# Shaping an antibody Fv against coatomer subunit zeta

The target is coatomer subunit zeta from Albugo, or possibly one domain of it. The site is largely helical, with exposed hydrophobic side chains beside an acidic stretch.

Target sequence: MLQCVFVHSERYGALLTRYFDISIPLHARKQLEAVVERWWKRKRQEIDGSDKVMMCNQSYVLIRFLGELRVTLVGTGEYDEFVLHDVMGVLSAFLTTQLKKLTESAFLENYAAVVISLDEIIQCSHWESTELVPSSTRT

Starting Fv: VH: EVQLVESGGGLVQPGRSLKLSCLASGSTFSSLSAKWIRQAPGKGLEWVASISDDGDSIYYADTVKGRFTISRDNARNTLYLQMTSLRSEDTALYYCAARDYSSTYTWKDFWGPGTVVTVSS VL: EIVLTQSPTTMAASPGEKVTLNCLASSSVMFVTWYQQKSGASPKLWIYGSRILASGVPNRFSGSGSGTSYSLAISSMEAEDVATYYCLHLGSRSRLTFGAGTKLELK

Predicted starting complex, target first:
Amino acid sequence: MLQCVFVHSERYGALLTRYFDISIPLHARKQLEAVVERWWKRKRQEIDGSDKVMMCNQSYVLIRFLGELRVTLVGTGEYDEFVLHDVMGVLSAFLTTQLKKLTESAFLENYAAVVISLDEIIQCSHWESTELVPSSTRT
Amino acid sequence: EVQLVESGGGLVQPGRSLKLSCLASGSTFSSLSAKWIRQAPGKGLEWVASISDDGDSIYYADTVKGRFTISRDNARNTLYLQMTSLRSEDTALYYCAARDYSSTYTWKDFWGPGTVVTVSS
Amino acid sequence: EIVLTQSPTTMAASPGEKVTLNCLASSSVMFVTWYQQKSGASPKLWIYGSRILASGVPNRFSGSGSGTSYSLAISSMEAEDVATYYCLHLGSRSRLTFGAGTKLELK
């Protein structure tokens, strides 16, 4: 199952945190987010334009950097590294087309449209309401 | 920007063996996952086998499992398909295909022109 | 195991005509990919993510669908659109499943 999608920026941190598996309790979500963030901070010094893959508690985690945006996919079961690469390819093309510029400001300006279109692409029935957390607007 | 060229096809009798090669040029093949896909005369596309970029993950279609072996030599930018116990239903045009996931804007898909394998008495 | 059933098997259309090609999955999938294959040529990626046009694909093409039912549409048929169109699903462990294809001909 595709468990969740994150979008982050350097300046604001989490721009989108969307869980498709609503059975995941809040503490487990925060733990996953923290593990992914720590792993990314270690790996960011090795930026070579390639996707970064890790395992976290039987989940595959795939990270791709798109301009100012960092996109994270988390999947289990049939959503292995092969399927996640395909999903990332689709999301990358969608974000590029939708935003025109891969910037945090473009993402925030088009947030509602991005969320609606993301749901249509992923076709998930389990929608989670915690979707935008700009650090400058929510602290 | 990857070009793929297959070779090694030909006419072969049932029960015999044949080895196909696919040479990649123009880009780093070692960073791409690769596949063999075949098309029988007048028929549709059929997946045959896949191999990961490092060669550690290998998968086969049920129709060829146990008879075909996919492999790669990243130093020589070459993909292989060793076919054994060939049958008439293996007669097809065999394509080499690779996908580049590193593009942030669009998928890039690379296909060779194919090599013909004919299995006939 | 996913099976993709394409319909119709063969279709003829006049220039300017709207064309719709169908792909039915045996169980729900997230999205499908479409390939165009002209006679004597290798397949070309045409539509991915069910609806995103590959580079160089004319805007008269569109993709749609969800769950088990997907389609490729041409708003106005042109002679260069004569080809066989395949839908495809990528599963775990790199398993590729192709539909049998729809051959689109000029009437």

Nothing here is measured experimentally: all structures and binding effects are computed predictions. Numbering runs sequentially along each chain, not by an antibody scheme. Binder residues are marked VH or VL, and all others belong to the target. Each round mutates the incumbent, the best design so far.

## The VH loops and the edge near target L66

Round 1 changes VH S to R at position 31, which has no steady target contact, and VH T to N at position 104, which rests on L66. The pair is computed to be favorable and is carried forward. VH R31 still lacks a steady partner and VH N104 stays on L66, so the contacts do not explain the gain.

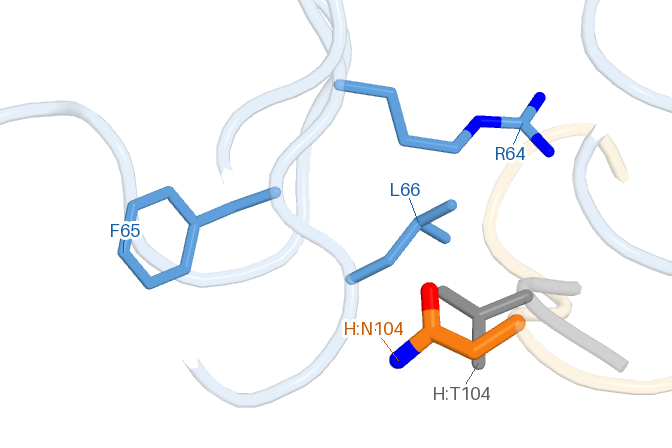
VH T to N at position 104 near target R64, F65 and L66, with the old side chain gray, the new one orange and target residues blue. In every panel, a dashed line is a polar contact in that particular model; a bond that most other predictions lack is treated as absent in the text.

## The hydrophobic face and target D86

Round 2 makes VH S to F at position 52, VH Y to T at position 105 and VL M to L at position 30. The old residues respectively graze E81 and F82, lie on L102, and nestle among L2, Y79 and I122. The set is computed to be strongly unfavorable. No reliable pose emerges, and no single mutation can be blamed.

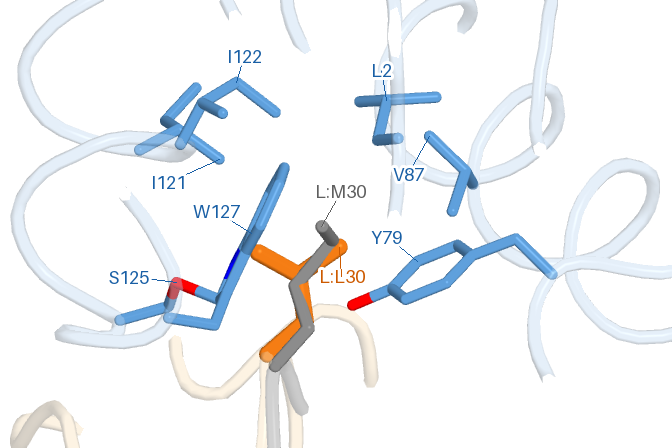
VL M to L at position 30, with target L2, Y79 and I122.

Round 3 changes VL L to W at position 90 and VL S to N at position 94. Both old residues touch F82, and the leucine also meets D86. The result is computed to be highly unfavorable, with no dependable placement of the Fv. Tryptophan may be too bulky beside F82.

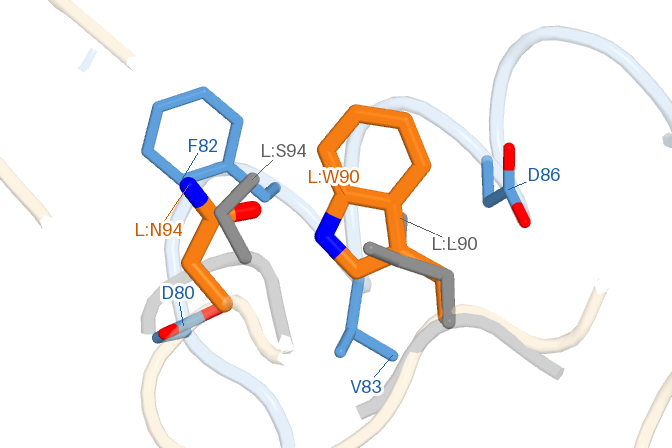
VL L to W at position 90 and S to N at position 94, with target F82, V83 and D86.

Round 4 combines VH R to G at position 99, VL F to P at position 31 and VL S to G at position 92. The arginine forms a salt bridge with D86, the phenylalanine covers V87, V90 and I121, and the serine meets E78. Together the mutations are computed to be strongly unfavorable. The pose becomes uncertain, plausibly because a charge pair and a hydrophobic contact are removed at once.

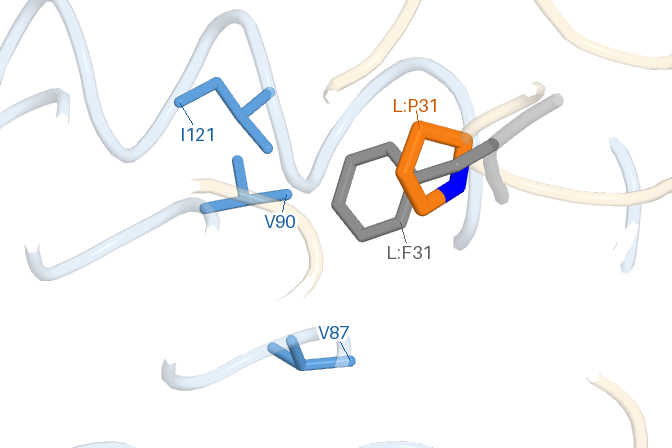
VL F to P at position 31, overlaid on the earlier pose beside target V87, V90 and I121.

Round 5 tries VH Y to L at position 105, which contacts L102, and VL S to F at position 94, which contacts F82. This is computed to be very unfavorable and yields no trustworthy complex. A phenyl ring at VL 94 may crowd F82.

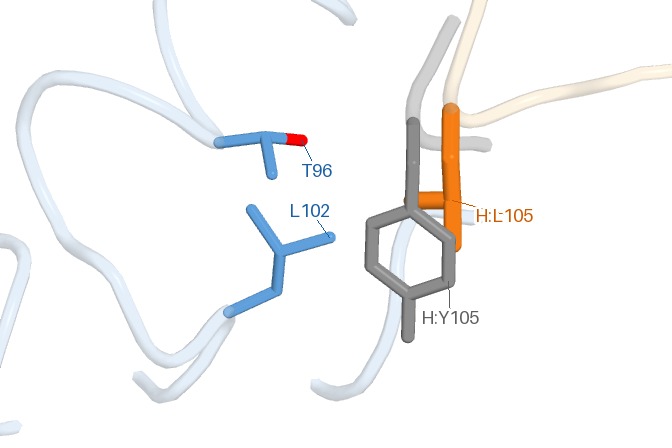
VH Y to L at position 105, with target T96 and L102.

## CDR-H3 along the helix

Round 6 makes three VH mutations: R to K at position 99, N to T at position 104 and Y to D at position 105. The old residues contact D86, L66 and L102 respectively. The net effect is computed to be about neutral, and the incumbent stays. VH K99 keeps the salt bridge and VH T104 sits on L66, while VH D105 only brushes target S92. The tyrosine seems dispensable, unless the other mutations offset its loss.

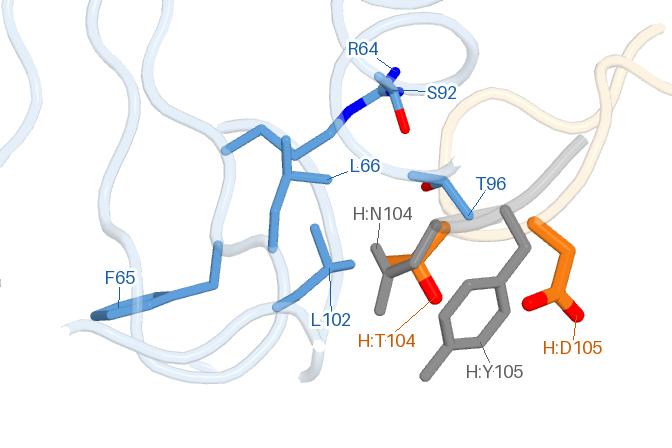
VH N to T at position 104 and Y to D at position 105, with target L66, S92 and L102.

Round 7 changes VH R to Y at position 99, the partner of D86, and VH Y to L at position 105, the partner of L102. The pair is computed to be unfavorable. VH Y99 finds no steady contact, and VH L105 only skims A93 and T96. Elsewhere, VL M30 gains a backbone hydrogen bond to S125, but VH S57 loses F82 and VH W107 loses V90. Given round 6, the missing salt bridge is the likelier cost.

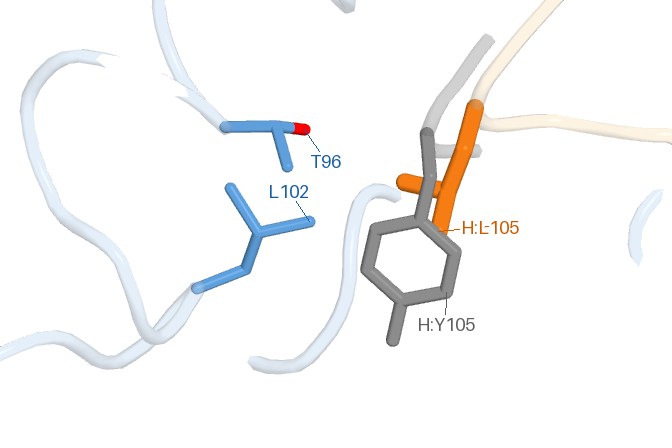
VH Y to L at position 105, beside target T96 and L102.

## Around target V90 and the rim

Round 8 brings VH S to K at position 50, VH S to V at position 102 and VL I to R at position 52. The first serine has no steady contact, the second grazes target G49, and the isoleucine lies against V90. The combination is computed to be strongly unfavorable, leaving the pose unresolved. A charged side chain probably suits nonpolar V90 poorly.

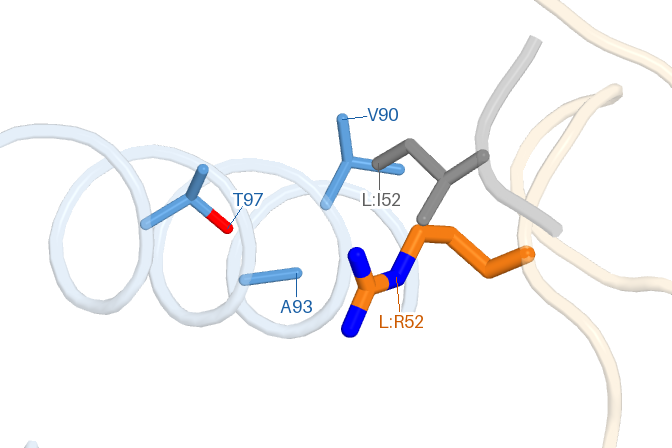
VL I to R at position 52, with target V90, A93 and T97.

Round 9 pairs VH Y to F at position 101, which leans on H85, with VL G to D at position 49, which lightly touches V90. The variant is computed to be highly unfavorable and cannot be placed reliably. Either the lost hydroxyl or a carboxylate pressed toward V90 could be responsible.

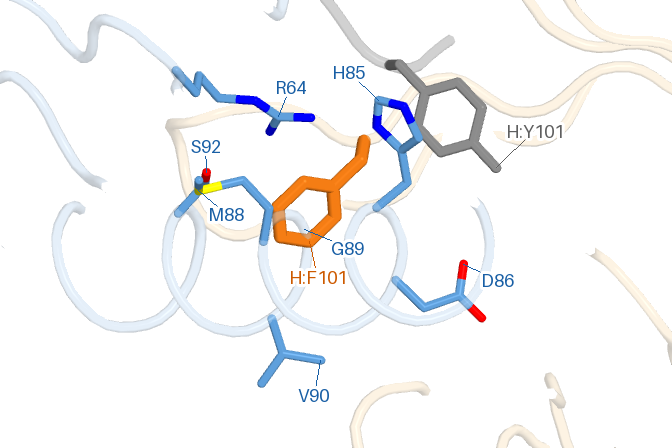
VH Y to F at position 101, overlaid on the earlier pose near target R64, H85 and D86.

Round 10 makes VH S to N at position 103, VL R to T at position 51 and VL S to T at position 92. Beforehand, the first brushes R64, the second has no steady partner and the third meets E78. These mutations are computed to be very unfavorable, with no convincing pose. The modest original contacts do not explain so large a loss.

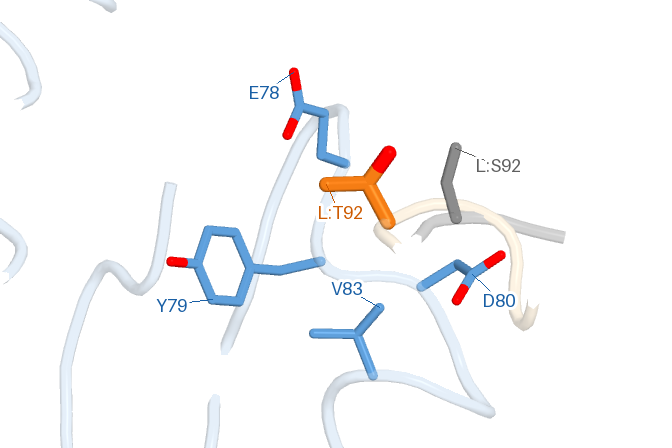
VL S to T at position 92, overlaid on the earlier pose near target E78, Y79 and D80.

Round 11 changes VH S to P at position 52, which grazes E81 and F82, and VL S to R at position 28, which rests on E128. The outcome is computed to be unfavorable. VH P52 settles on F82 and VL F31 gains contact with D86, but VL R28 only skims E131. Losing the E128 contact or constraining CDR-H2 with proline may outweigh the added packing.

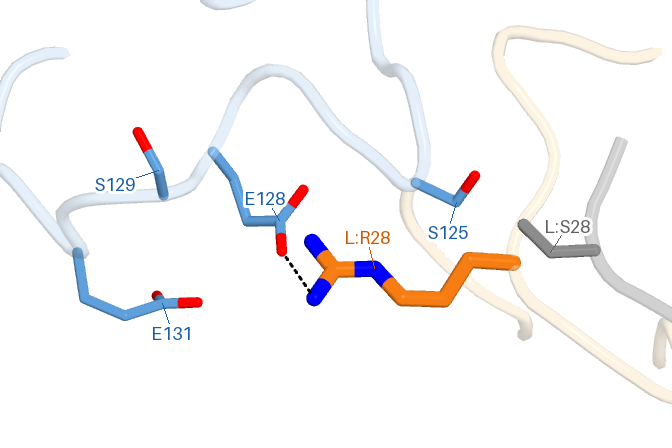
VL S to R at position 28, with target E128 and E131.

## The helix from target E81 to V90

Round 12 introduces VH Y to G at position 101, which lies on H85, and VL L to E at position 90, which lies on F82 and D86. The pair is computed to be strongly unfavorable, and no reliable complex forms in the model. Glycine gives up the ring's packing, and glutamate probably repels D86.

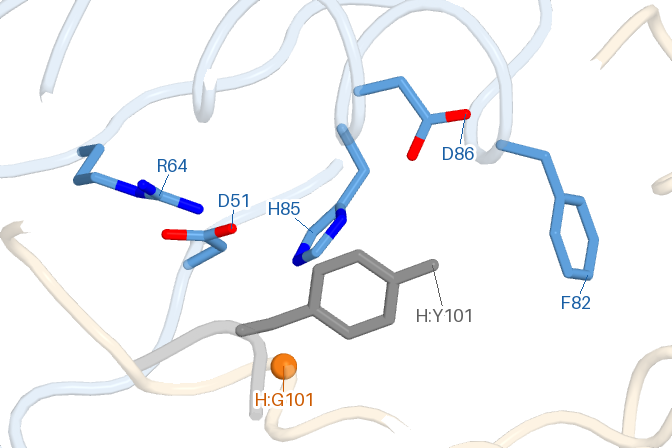
VH Y to G at position 101, with target R64, H85 and D86.

Round 13 joins VH R to N at position 31, which lacks steady contact, with VL L to W at position 90, against F82 and D86. This is computed to be highly unfavorable, again without a dependable pose. Both variants carrying this tryptophan fare badly, which supports crowding, although neither isolates it.

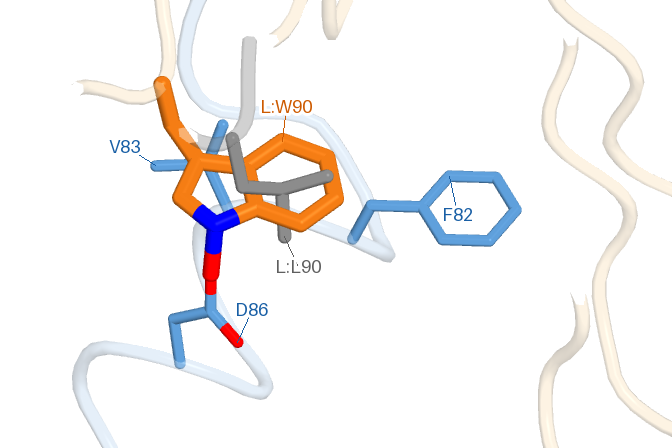
VL L to W at position 90, with target F82, V83 and D86.

Round 14 changes VH S to N at position 52, in light contact with E81 and F82, and VH W to M at position 107, which covers D86 and V90. The pair is computed to be favorable and gives a new incumbent. VH N52 hydrogen-bonds to E81 and presses on F82, while VH M107 lies over D86 and G89. The amide's longer reach, methionine's flexibility, or both may account for the gain.

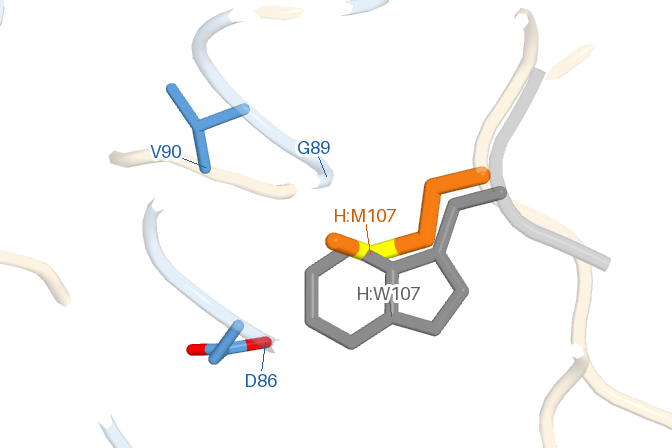
VH W to M at position 107, with target D86, G89 and V90.

Round 15 tries VH S to Q at position 102, which brushes target G49, D51 and R64, and VL F to E at position 31, which covers V87, V90 and I121. The change is computed to be strongly unfavorable, with the pose in doubt. Burying a carboxylate in that hydrophobic patch is a likely penalty.

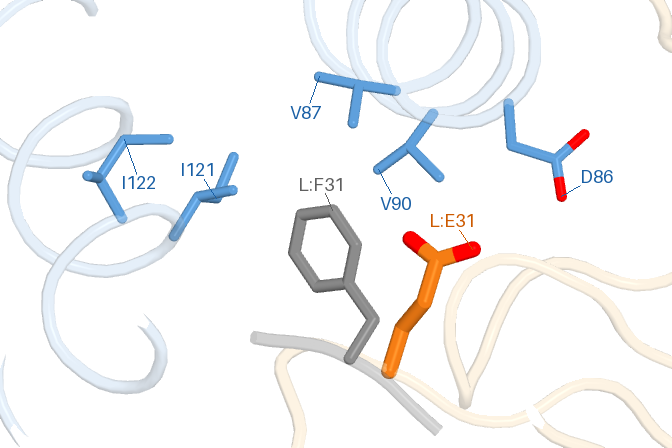
VL F to E at position 31, with target V87, V90 and I121.

## CDR-H3 and CDR-L3

Round 16 makes VH R to K at position 99, VH S to G at position 103 and VL S to A at position 94. The arginine pairs with D86, the VH serine has no steady contact, and the VL serine touches F82. The set is computed to be favorable and is kept. VH K99 retains the salt bridge, VH G103 grazes target G49, and VL A94 stays on F82. A small nonpolar group may suit that ring, though the credit cannot be divided.

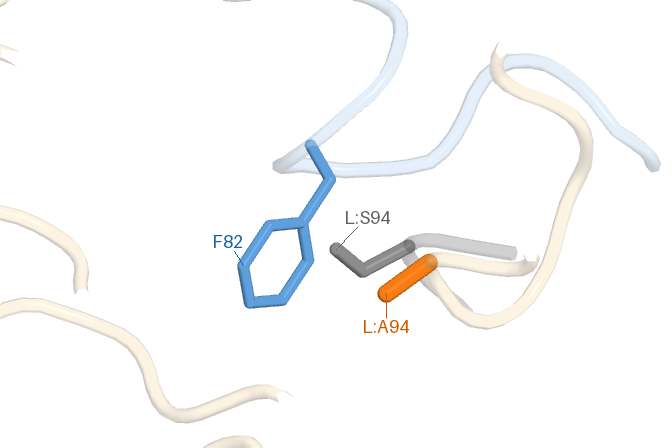
VL S to A at position 94, with target F82.

Round 17 changes VH M to L at position 107, which lies over D86 and G89, and VL S to N at position 92, which meets E78. The result is computed to be unfavorable. VL N92 still touches E78 and VH D56 no longer sits close to the like-charged E81, but VH L107 has no steady contact. Branched leucine may lack the reach of methionine or tryptophan.

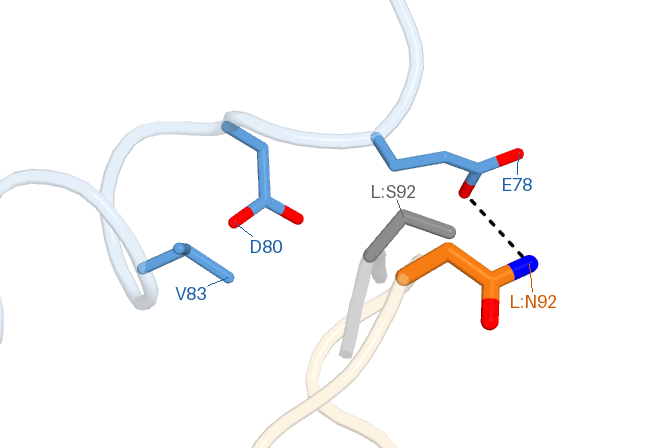
VL S to N at position 92, with target E78, D80 and V83.

## The whole interface

The best design is the incumbent from round 16: VH: EVQLVESGGGLVQPGRSLKLSCLASGSTFSRLSAKWIRQAPGKGLEWVASINDDGDSIYYADTVKGRFTISRDNARNTLYLQMTSLRSEDTALYYCAAKDYSGNYTMKDFWGPGTVVTVSS VL: EIVLTQSPTTMAASPGEKVTLNCLASSSVMFVTWYQQKSGASPKLWIYGSRILASGVPNRFSGSGSGTSYSLAISSMEAEDVATYYCLHLGSRARLTFGAGTKLELK

It carries VH R31, N52, K99, G103, N104 and M107, plus VL A94. It is computed to be far more favorable than the start, and its interface is predicted with moderate confidence.

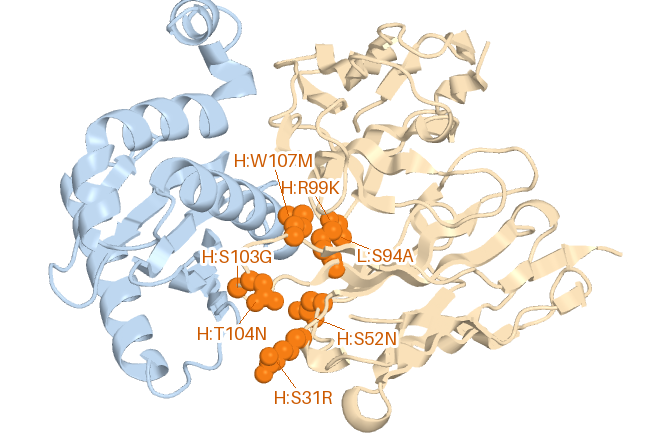
The final complex, with the target pale blue, the binder pale orange and side chains that differ from the start as orange spheres.

At the acidic residues, the predictions favor lysine or arginine at VH 99 for D86, and tyrosine at VH 101, which in the final model rests on H85 and hydrogen-bonds to D86. Neutral hydrogen-bond donors, VH N52 and VH S57, suit E81.

On the nonpolar surface, they favor surrounding F82 with VH Y59, a leucine at VL 90 and a small residue at VL 94. Hydrophobic side chains at VL 31, 48 and 52 cover V90, VL M30 fits among L2, Y79 and I122, and a flexible methionine at VH 107 reaches G89.

They disfavor losing the positive charge at VH 99, putting charges against V90, and adding bulk or acid at VL 90. Larger residues at VL 94 and every replacement tried for VL S92 also appear only in losing variants. Because the mutations always come in groups, each single-position preference remains an inference.